# Nanobody mutations against a Klosneuvirinae ASCH domain-containing protein

The target is an ASCH domain-containing protein from Klosneuvirinae.

Target sequence: MDKIVLSKEIQQPYLDWIKSGEKVYEGRLKTKIEEWGLKIGRRIKFYDKENPDSWVLIDVTSLPTFADFGTAYDVLGSELIPHKTKNEVIKLYNDLFHNSDEKINDTEPSQMIKDKGVIAFGMRVITMRPLLQ

Starting nanobody, numbered sequentially along the chain: QVQLVESGGGLVQAGGSLRLSCAASGFTISNSIVHWYRQAPGKEREWVAAISSSGDSTHYADSVKGRFTISRDNAKNTVYLQMNSLKPEDTAVYYCNVLDRAKKPFREWYWGQGTQVTVSA

Predicted structure:
Amino acid sequence: MDKIVLSKEIQQPYLDWIKSGEKVYEGRLKTKIEEWGLKIGRRIKFYDKENPDSWVLIDVTSLPTFADFGTAYDVLGSELIPHKTKNEVIKLYNDLFHNSDEKINDTEPSQMIKDKGVIAFGMRVITMRPLLQ
Amino acid sequence: QVQLVESGGGLVQAGGSLRLSCAASGFTISNSIVHWYRQAPGKEREWVAAISSSGDSTHYADSVKGRFTISRDNAKNTVYLQMNSLKPEDTAVYYCNVLDRAKKPFREWYWGQGTQVTVSA
Repeated sequence: MDKIVLSKEIQQPYLDWIKSGEKVYEGRLKTKIEEWGLKIGRRIKFYDKENPDSWVLIDVTSLPTFADFGTAYDVLGSELIPHKTKNEVIKLYNDLFHNSDEKINDTEPSQMIKDKGVIAFGMRVITMRPLLQ
Repeated sequence: QVQLVESGGGLVQAGGSLRLSCAASGFTISNSIVHWYRQAPGKEREWVAAISSSGDSTHYADSVKGRFTISRDNAKNTVYLQMNSLKPEDTAVYYCNVLDRAKKPFREWYWGQGTQVTVSA
């Protein structure tokens, strides 16, 4: 096998939204993406930690950079996070990524996010665990 | 047949301007997020800019912010990159990149063939 496959956990419902094609972009702190060494053409297996038989295999197709997740949502919309508003997306990521003593505001990115920036990489689904045999 | 065709590249002096076009055929680009990338010789493709499907939101790489403007004309099924205050460092092949929205979940990502931009000192 010529491709190296990264194996990464992802929570529901985001895994199912990737499988359905509703979610096309996965957003992470830029420093995390750089740590993974992601480039166009890298392959990732996303799986549900609570149910590892649920997984999807994707290729990275694009790596746009943003100042924060609100700015990413302005461009990418529901393809970043389906079924959520901008403020819900900002709150979601602030809850995940903030300095321990930072006061969080639901309408503004946390200071940690502003300092680090965001990559929201595009995904092409290659295959997934079939629901039926 | 799905095609993306970039055009508008060429040779220009530093400080000059060019306008690139990305025209789609075989699918409707108006409901898609569109990205511009560039690739200099011996380097990996670098993301440059993106525009939302509506055209209301745009975003740029730091290296081009304030100099480049992405826009769309959905009636012409075309996206543009206006490049001002060009520098030799902007020399690259420029590509547009778009997701075909037709087939879920196995949607296809399309790249154009690219258009060469050369900026002389």

All structures and changes in binding described here are computed predictions, not measurements.

## F to N at position 106

In the binder's CDR3, F106 rests against target V125 and I126. With asparagine here, predicted binding deteriorates versus the starting sequence, which remains the working design.

N106 makes no lasting contact, and binder P105 leaves target S20. A small polar amide is probably a poor partner for this hydrophobic patch.

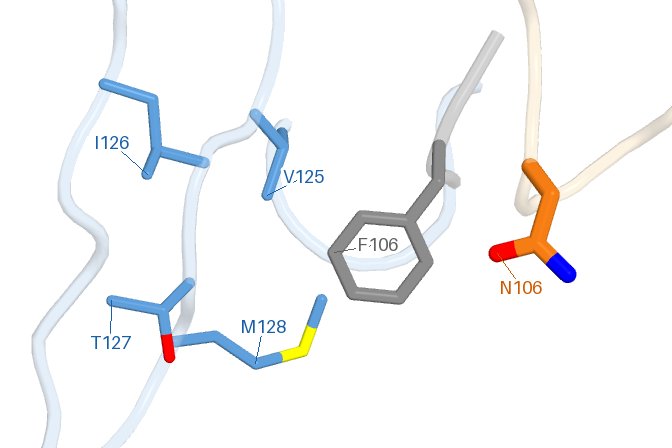
F to N at position 106 near target V125, I126 and M128, with the old side chain gray, the new one orange and target residues blue. Here and below, any dashes link polar atoms that lie close in one sampled model; the description keeps to bonds found in a majority of the models.

## I to F at position 33 and L to F at position 99

Binder I33, in CDR1, touches target L76, while binder L99, in CDR3, touches target V24. The binding prediction for the pair is a large loss, and both mutations are dropped.

The variant cannot be placed reliably on the target. The rings may be too bulky, but neither is tested alone.

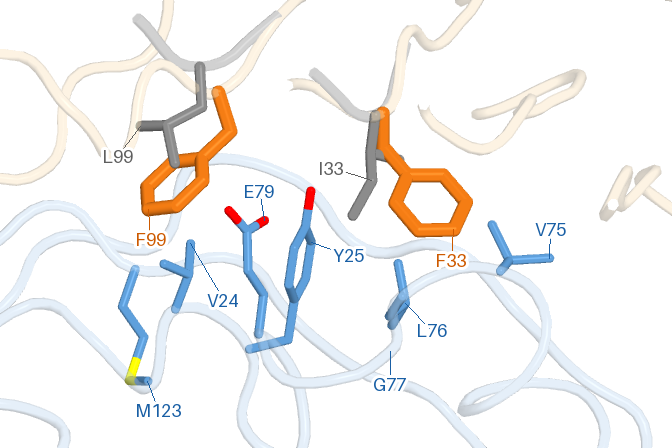
I to F at position 33 and L to F at position 99, overlaid on the earlier design's pose near target V24, Y25 and L76.

## H to Y at position 35 and R to Q at position 107

Binder H35, in CDR1, hydrogen-bonds to target Y25 and touches P64. Binder R107, in CDR3, hydrogen-bonds to the target's G21 backbone, touches V24 and forms a salt bridge with E79. This variant is predicted to underperform the working design by a wide margin and is discarded.

Its binding geometry is uncertain. Tyrosine may crowd the histidine's site, and glutamine lacks the charge for a salt bridge.

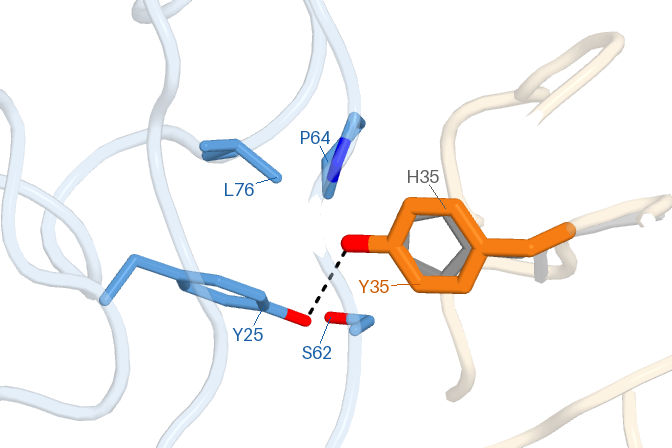
H to Y at position 35, with target Y25, S62 and P64.

## I to V at position 33 and S to A at position 57

Binder I33 touches target L76. Binder S57, in CDR2, lies against target D74 and V75 and hydrogen-bonds to the D74 backbone. With both mutations, predicted binding improves, and this variant becomes the working design.

V33 meets target V75 as well as L76. A57 keeps the packing without the hydrogen bond, and binder K104 leaves target G21. Small nonpolar side chains may suit this helical surface, although neither mutation can be credited alone.

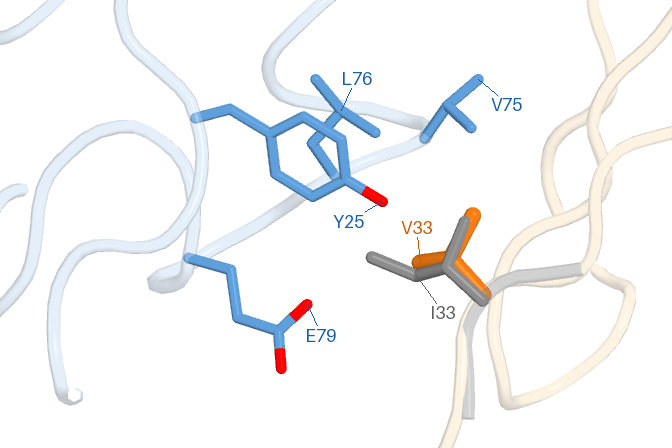
I to V at position 33, with target V75 and L76.

## W to Y at position 109

Binder W109, in CDR3, spans target V24, Y25, T61, G122 and R124, hydrogen-bonding to T61 and the M123 backbone. The computed result for tyrosine is a loss of binding, so tryptophan stays.

Y109 keeps only the packing with target T61 and R124. Binder K104 regains target G21, while binder V33 loses target V75. The smaller ring apparently cannot reproduce the indole's coverage of these strands or its hydrogen bonding.

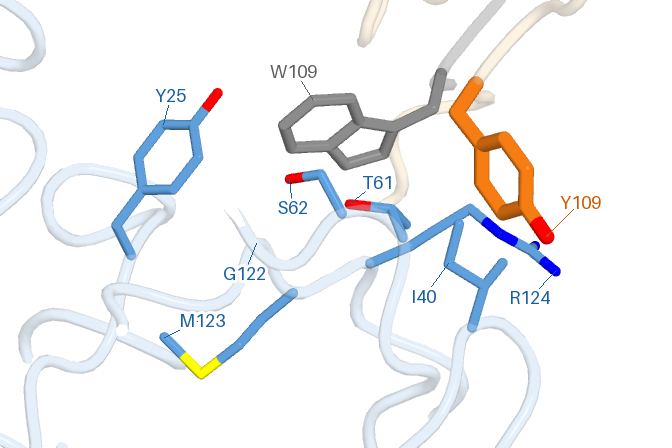
W to Y at position 109, with target Y25, T61, M123 and R124.

## A to P at position 57 and R to W at position 107

Binder A57 sits against target D74 and V75, and binder R107 now only grazes target G21 and R124. This variant underperforms the working design in modelled binding and is not kept.

P57 retains alanine's contacts, and W107 lies against target G21 and V24. Binder K104 and P105 reach target S20 and L132, respectively, but binder W109 loses its hydrogen bond to target T61. That loss, or proline's constraint on the backbone, may contribute.

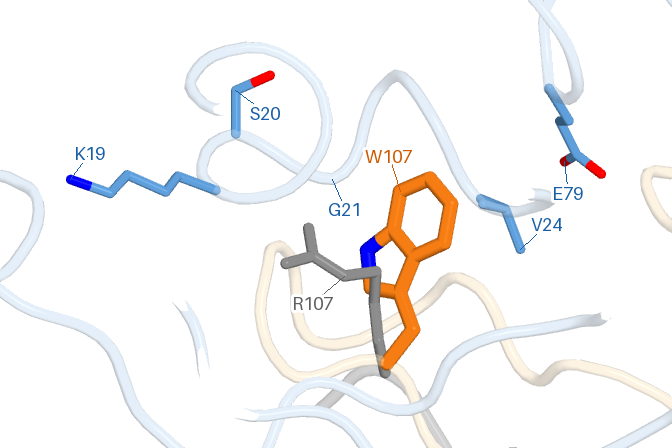
R to W at position 107, with target G21, V24 and E79.

## S to P at position 52 and A to D at position 57

In the binder's CDR2, S52 and A57 both touch target V75, and A57 also meets target D74. With this pair, predicted binding deteriorates sharply, and the working design stands.

No dependable pose emerges. Aspartate could repel target D74, and proline could distort the loop.

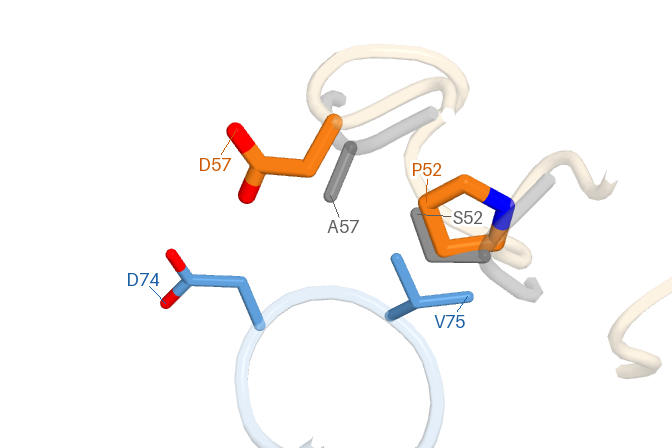
S to P at position 52 and A to D at position 57, with target D74 and V75.

## E to A at position 108

Binder E108, in CDR3, makes only marginal contact with target R124. The binding prediction for alanine is a gain, and the mutation joins the working design.

A108 has no persistent contact, but other binder residues shift. H35 reaches target S62, N97 hydrogen-bonds to the target's T61 backbone, and L99 trades target V24 for R124. Binder V33 and W109 lose target V75 and V24, respectively. The benefit seems indirect, since position 108's own contacts do not explain it.

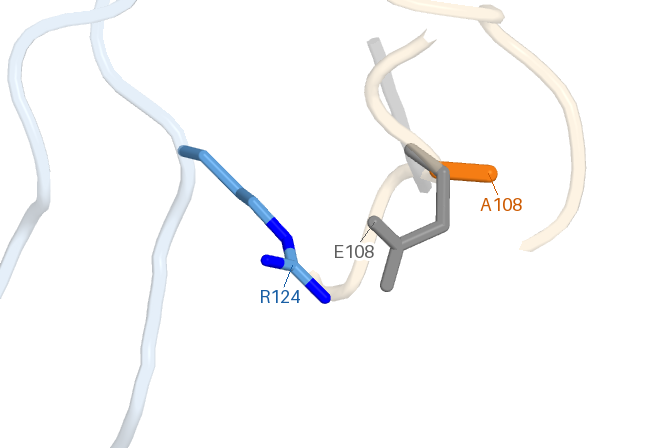
E to A at position 108, with target R124.

## A to Q at position 50 and T to F at position 58

Binder A50 and T58, in CDR2, both just brush target V75. The variant is expected to bind far less well than the working design and is set aside.

Its placement is unresolved. Either larger side chain might disturb CDR2, but the slight original contacts offer little explanation.

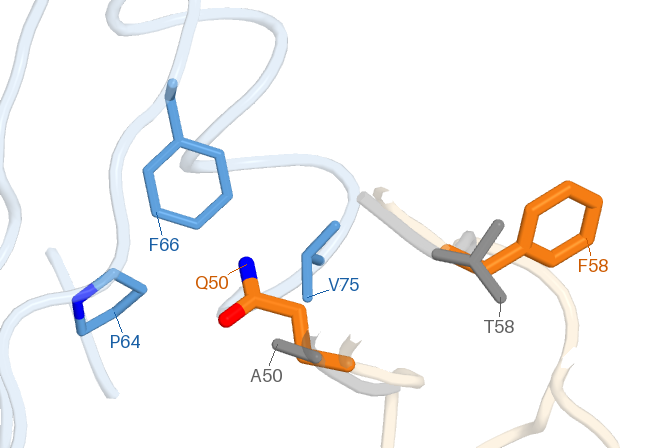
A to Q at position 50 and T to F at position 58, with target P64, F66 and V75.

## H to S at position 35 and F to M at position 106

Binder H35 hydrogen-bonds to target Y25 and nestles among Y25, S62 and P64. Binder F106 covers target V125, I126 and M128. With these mutations, computed binding deteriorates greatly, and neither is retained.

S35 has no stable contact, whereas M106 still reaches target V125 and I126. Among other shifts, binder N97 loses its hydrogen bond to target T61. Serine is probably too short to replace histidine, though methionine may share the cost.

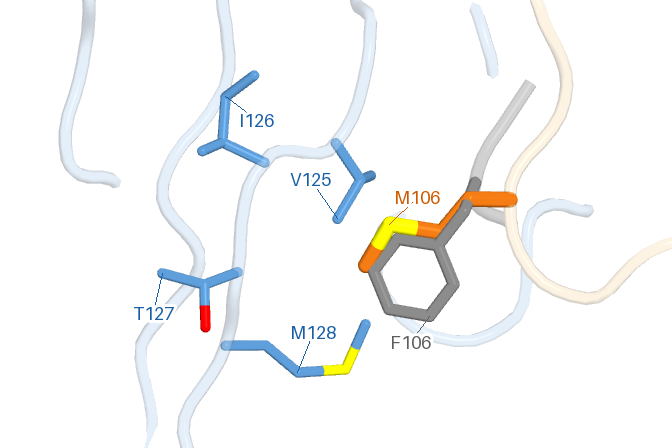
F to M at position 106, with target V125, I126 and M128.

## L to H at position 99 and W to S at position 109

Binder L99 and W109 both contact target T61 and R124, and W109 also reaches target I40. The modelled effect on binding is a large loss, so the working design is unchanged.

The variant has no well-defined pose. Removing the broad indole surface is a plausible cause, but histidine's effect cannot be separated from it.

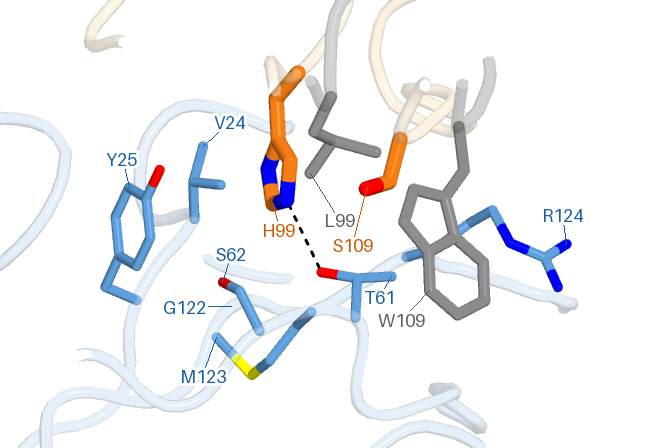
L to H at position 99 and W to S at position 109, with target V24, T61 and R124.

## I to F at position 51

Binder I51, in CDR2, only skims target V75. Carrying phenylalanine, the binder falls far short of the working design in predicted binding, and isoleucine stays.

F51 finds no steady partner on the target. Binder H35, N97 and L99 lose their recently gained contacts, although binder W109 recovers its hydrogen bond to target T61. The ring may disrupt the nanobody's own packing, but the contacts do not explain so large a drop.

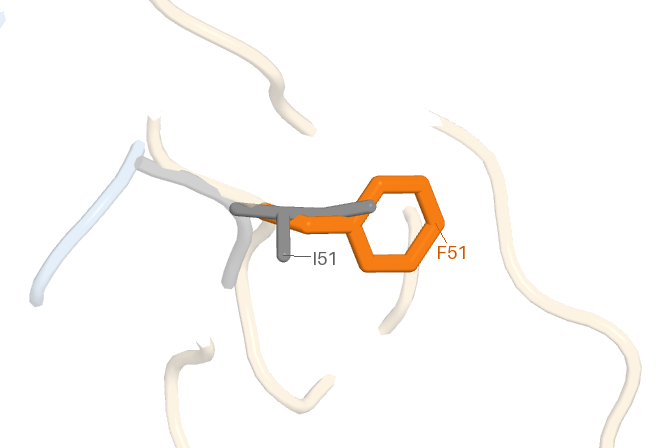
I to F at position 51, with no target residue close enough to be drawn.

## H to N at position 35 and A to H at position 57

Binder H35 engages target Y25, S62 and P64, while binder A57 meets target D74 and V75. The binding prediction for this pair is a large loss, and it is dropped.

No reliable complex is obtained. Asparagine may miss histidine's packing and its hydrogen bond to target Y25, or H57 may crowd the target helix.

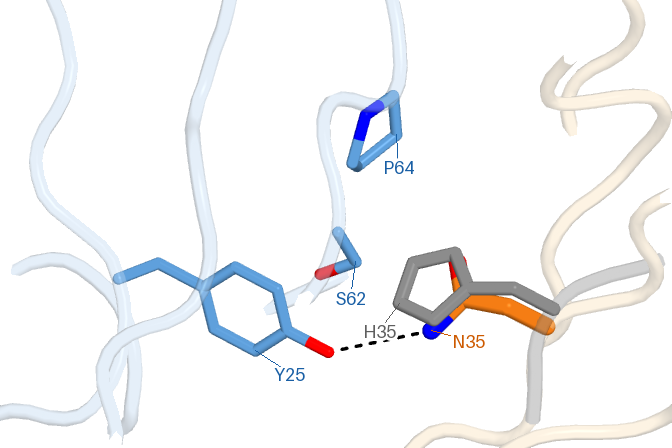
H to N at position 35, with target Y25, S62 and P64.

## H to Y at position 59 and L to N at position 99

Binder H59, in CDR2, hydrogen-bonds to the target's T65 backbone and touches F66 and T71. Binder L99 contacts target T61 and R124. This variant outperforms the working design in predicted binding and replaces it.

Y59 lies along target T65, F66 and T71 and hydrogen-bonds to the A67 backbone, while N99 hardly engages the target. Binder Y37 gains a hydrogen bond to target S62 as binder N97 loses its bond to target T61. Tyrosine's longer reach may suit this target loop, although neither mutation is isolated.

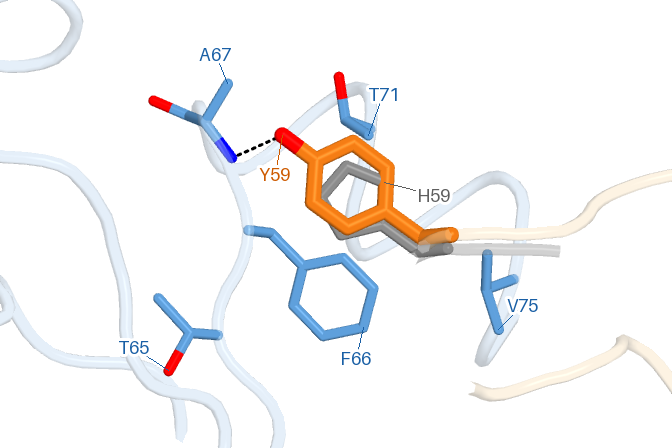
H to Y at position 59, with target T65, F66, A67 and T71.

## N to H at position 99 and W to Y at position 109

Binder N99 grazes target V24, Y25 and E79. Binder W109 covers target V24, Y25, T61, S62 and G122 through R124, hydrogen-bonding to the M123 backbone. With both replaced, modelled binding deteriorates, and the working design stands.

H99 touches target V24 and hydrogen-bonds to T61, but Y109 again reaches only target T61 and R124. Binder Y37 also loses its hydrogen bond to target S62. Histidine's new contacts apparently cannot offset the missing indole.

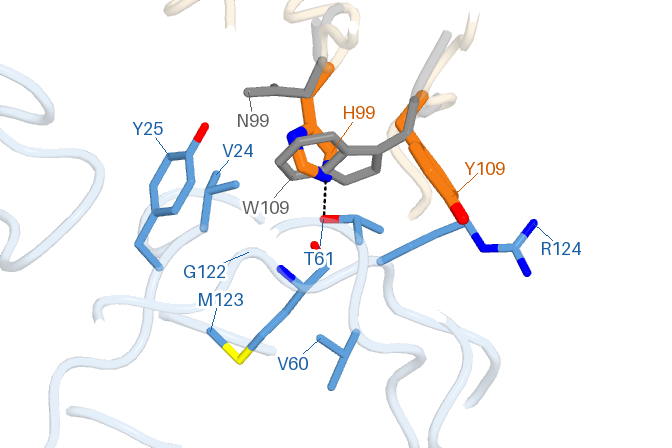
N to H at position 99 and W to Y at position 109, with target V24, T61 and R124.

## N to V at position 99 and R to W at position 107

Binder N99 makes only faint contacts. Binder R107 hydrogen-bonds to the target's G21 backbone, touches V24 and pairs with E79. The binding prediction is essentially no change, so the working design is kept.

V99 makes no consistent contact. W107 lacks the salt bridge but rests against target G21 and keeps the backbone hydrogen bond, while binder K104 loses that residue. The salt bridge may be dispensable, unless the mutations offset each other.

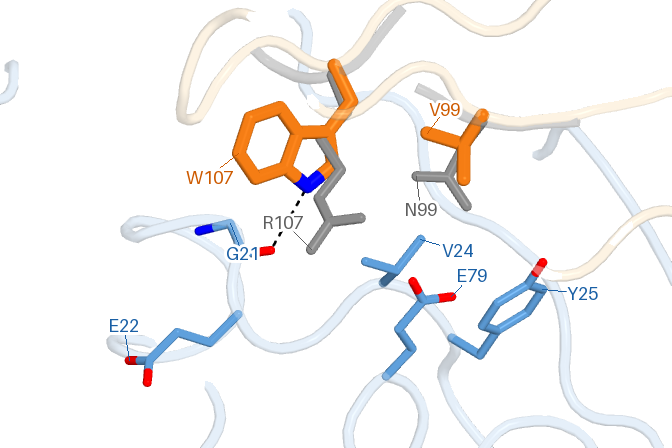
N to V at position 99 and R to W at position 107, with target G21, V24 and E79.

## The final design and the target's preferences

The best design carries I to V at position 33, S to A at position 57, H to Y at position 59, L to N at position 99 and E to A at position 108. Its predicted binding is far better than that of the starting nanobody, and its interface is modelled with confidence.

Final sequence: QVQLVESGGGLVQAGGSLRLSCAASGFTISNSVVHWYRQAPGKEREWVAAISSSGDATYYADSVKGRFTISRDNAKNTVYLQMNSLKPEDTAVYYCNVNDRAKKPFRAWYWGQGTQVTVSA

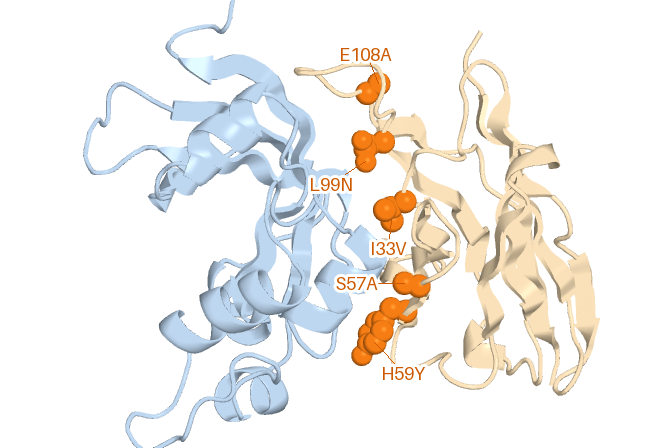
The whole final complex, with the target pale blue, the binder pale orange and side chains that differ from the start as orange spheres.

In the binder's CDR3, the predictions favor tryptophan at 109 to span the target strands around Y25, T61 and M123, and a hydrophobic phenylalanine at 106 against target V125 and M128. Single mutations support both, as well as alanine over glutamate at 108. Positions 99 and 107 appear more permissive, accepting valine and tryptophan together.

In CDR1 and CDR2, the predictions favor small nonpolar residues at 33 and 57 against target D74 through L76, histidine at 35 beside target Y25, and tyrosine at 59 along target T65 through A67. These preferences rest on paired mutations and are less certain.

The binder's framework also carries the modelled interface, with aromatic Y37, W47 and W111 covering target I40 and S62 through T65. Framework E44 and CDR3 R101 form salt bridges with target K39 and E79, respectively. None of these binder positions is tested by mutation.

The predictions argue against shrinking binder W109, placing a small polar residue at 106 or adding an aromatic ring at 51. More tentatively, they disfavor replacing H35, adding bulk at 33, 50, 57 or 58, introducing proline at 52 or 57, and putting a negative charge next to target D74.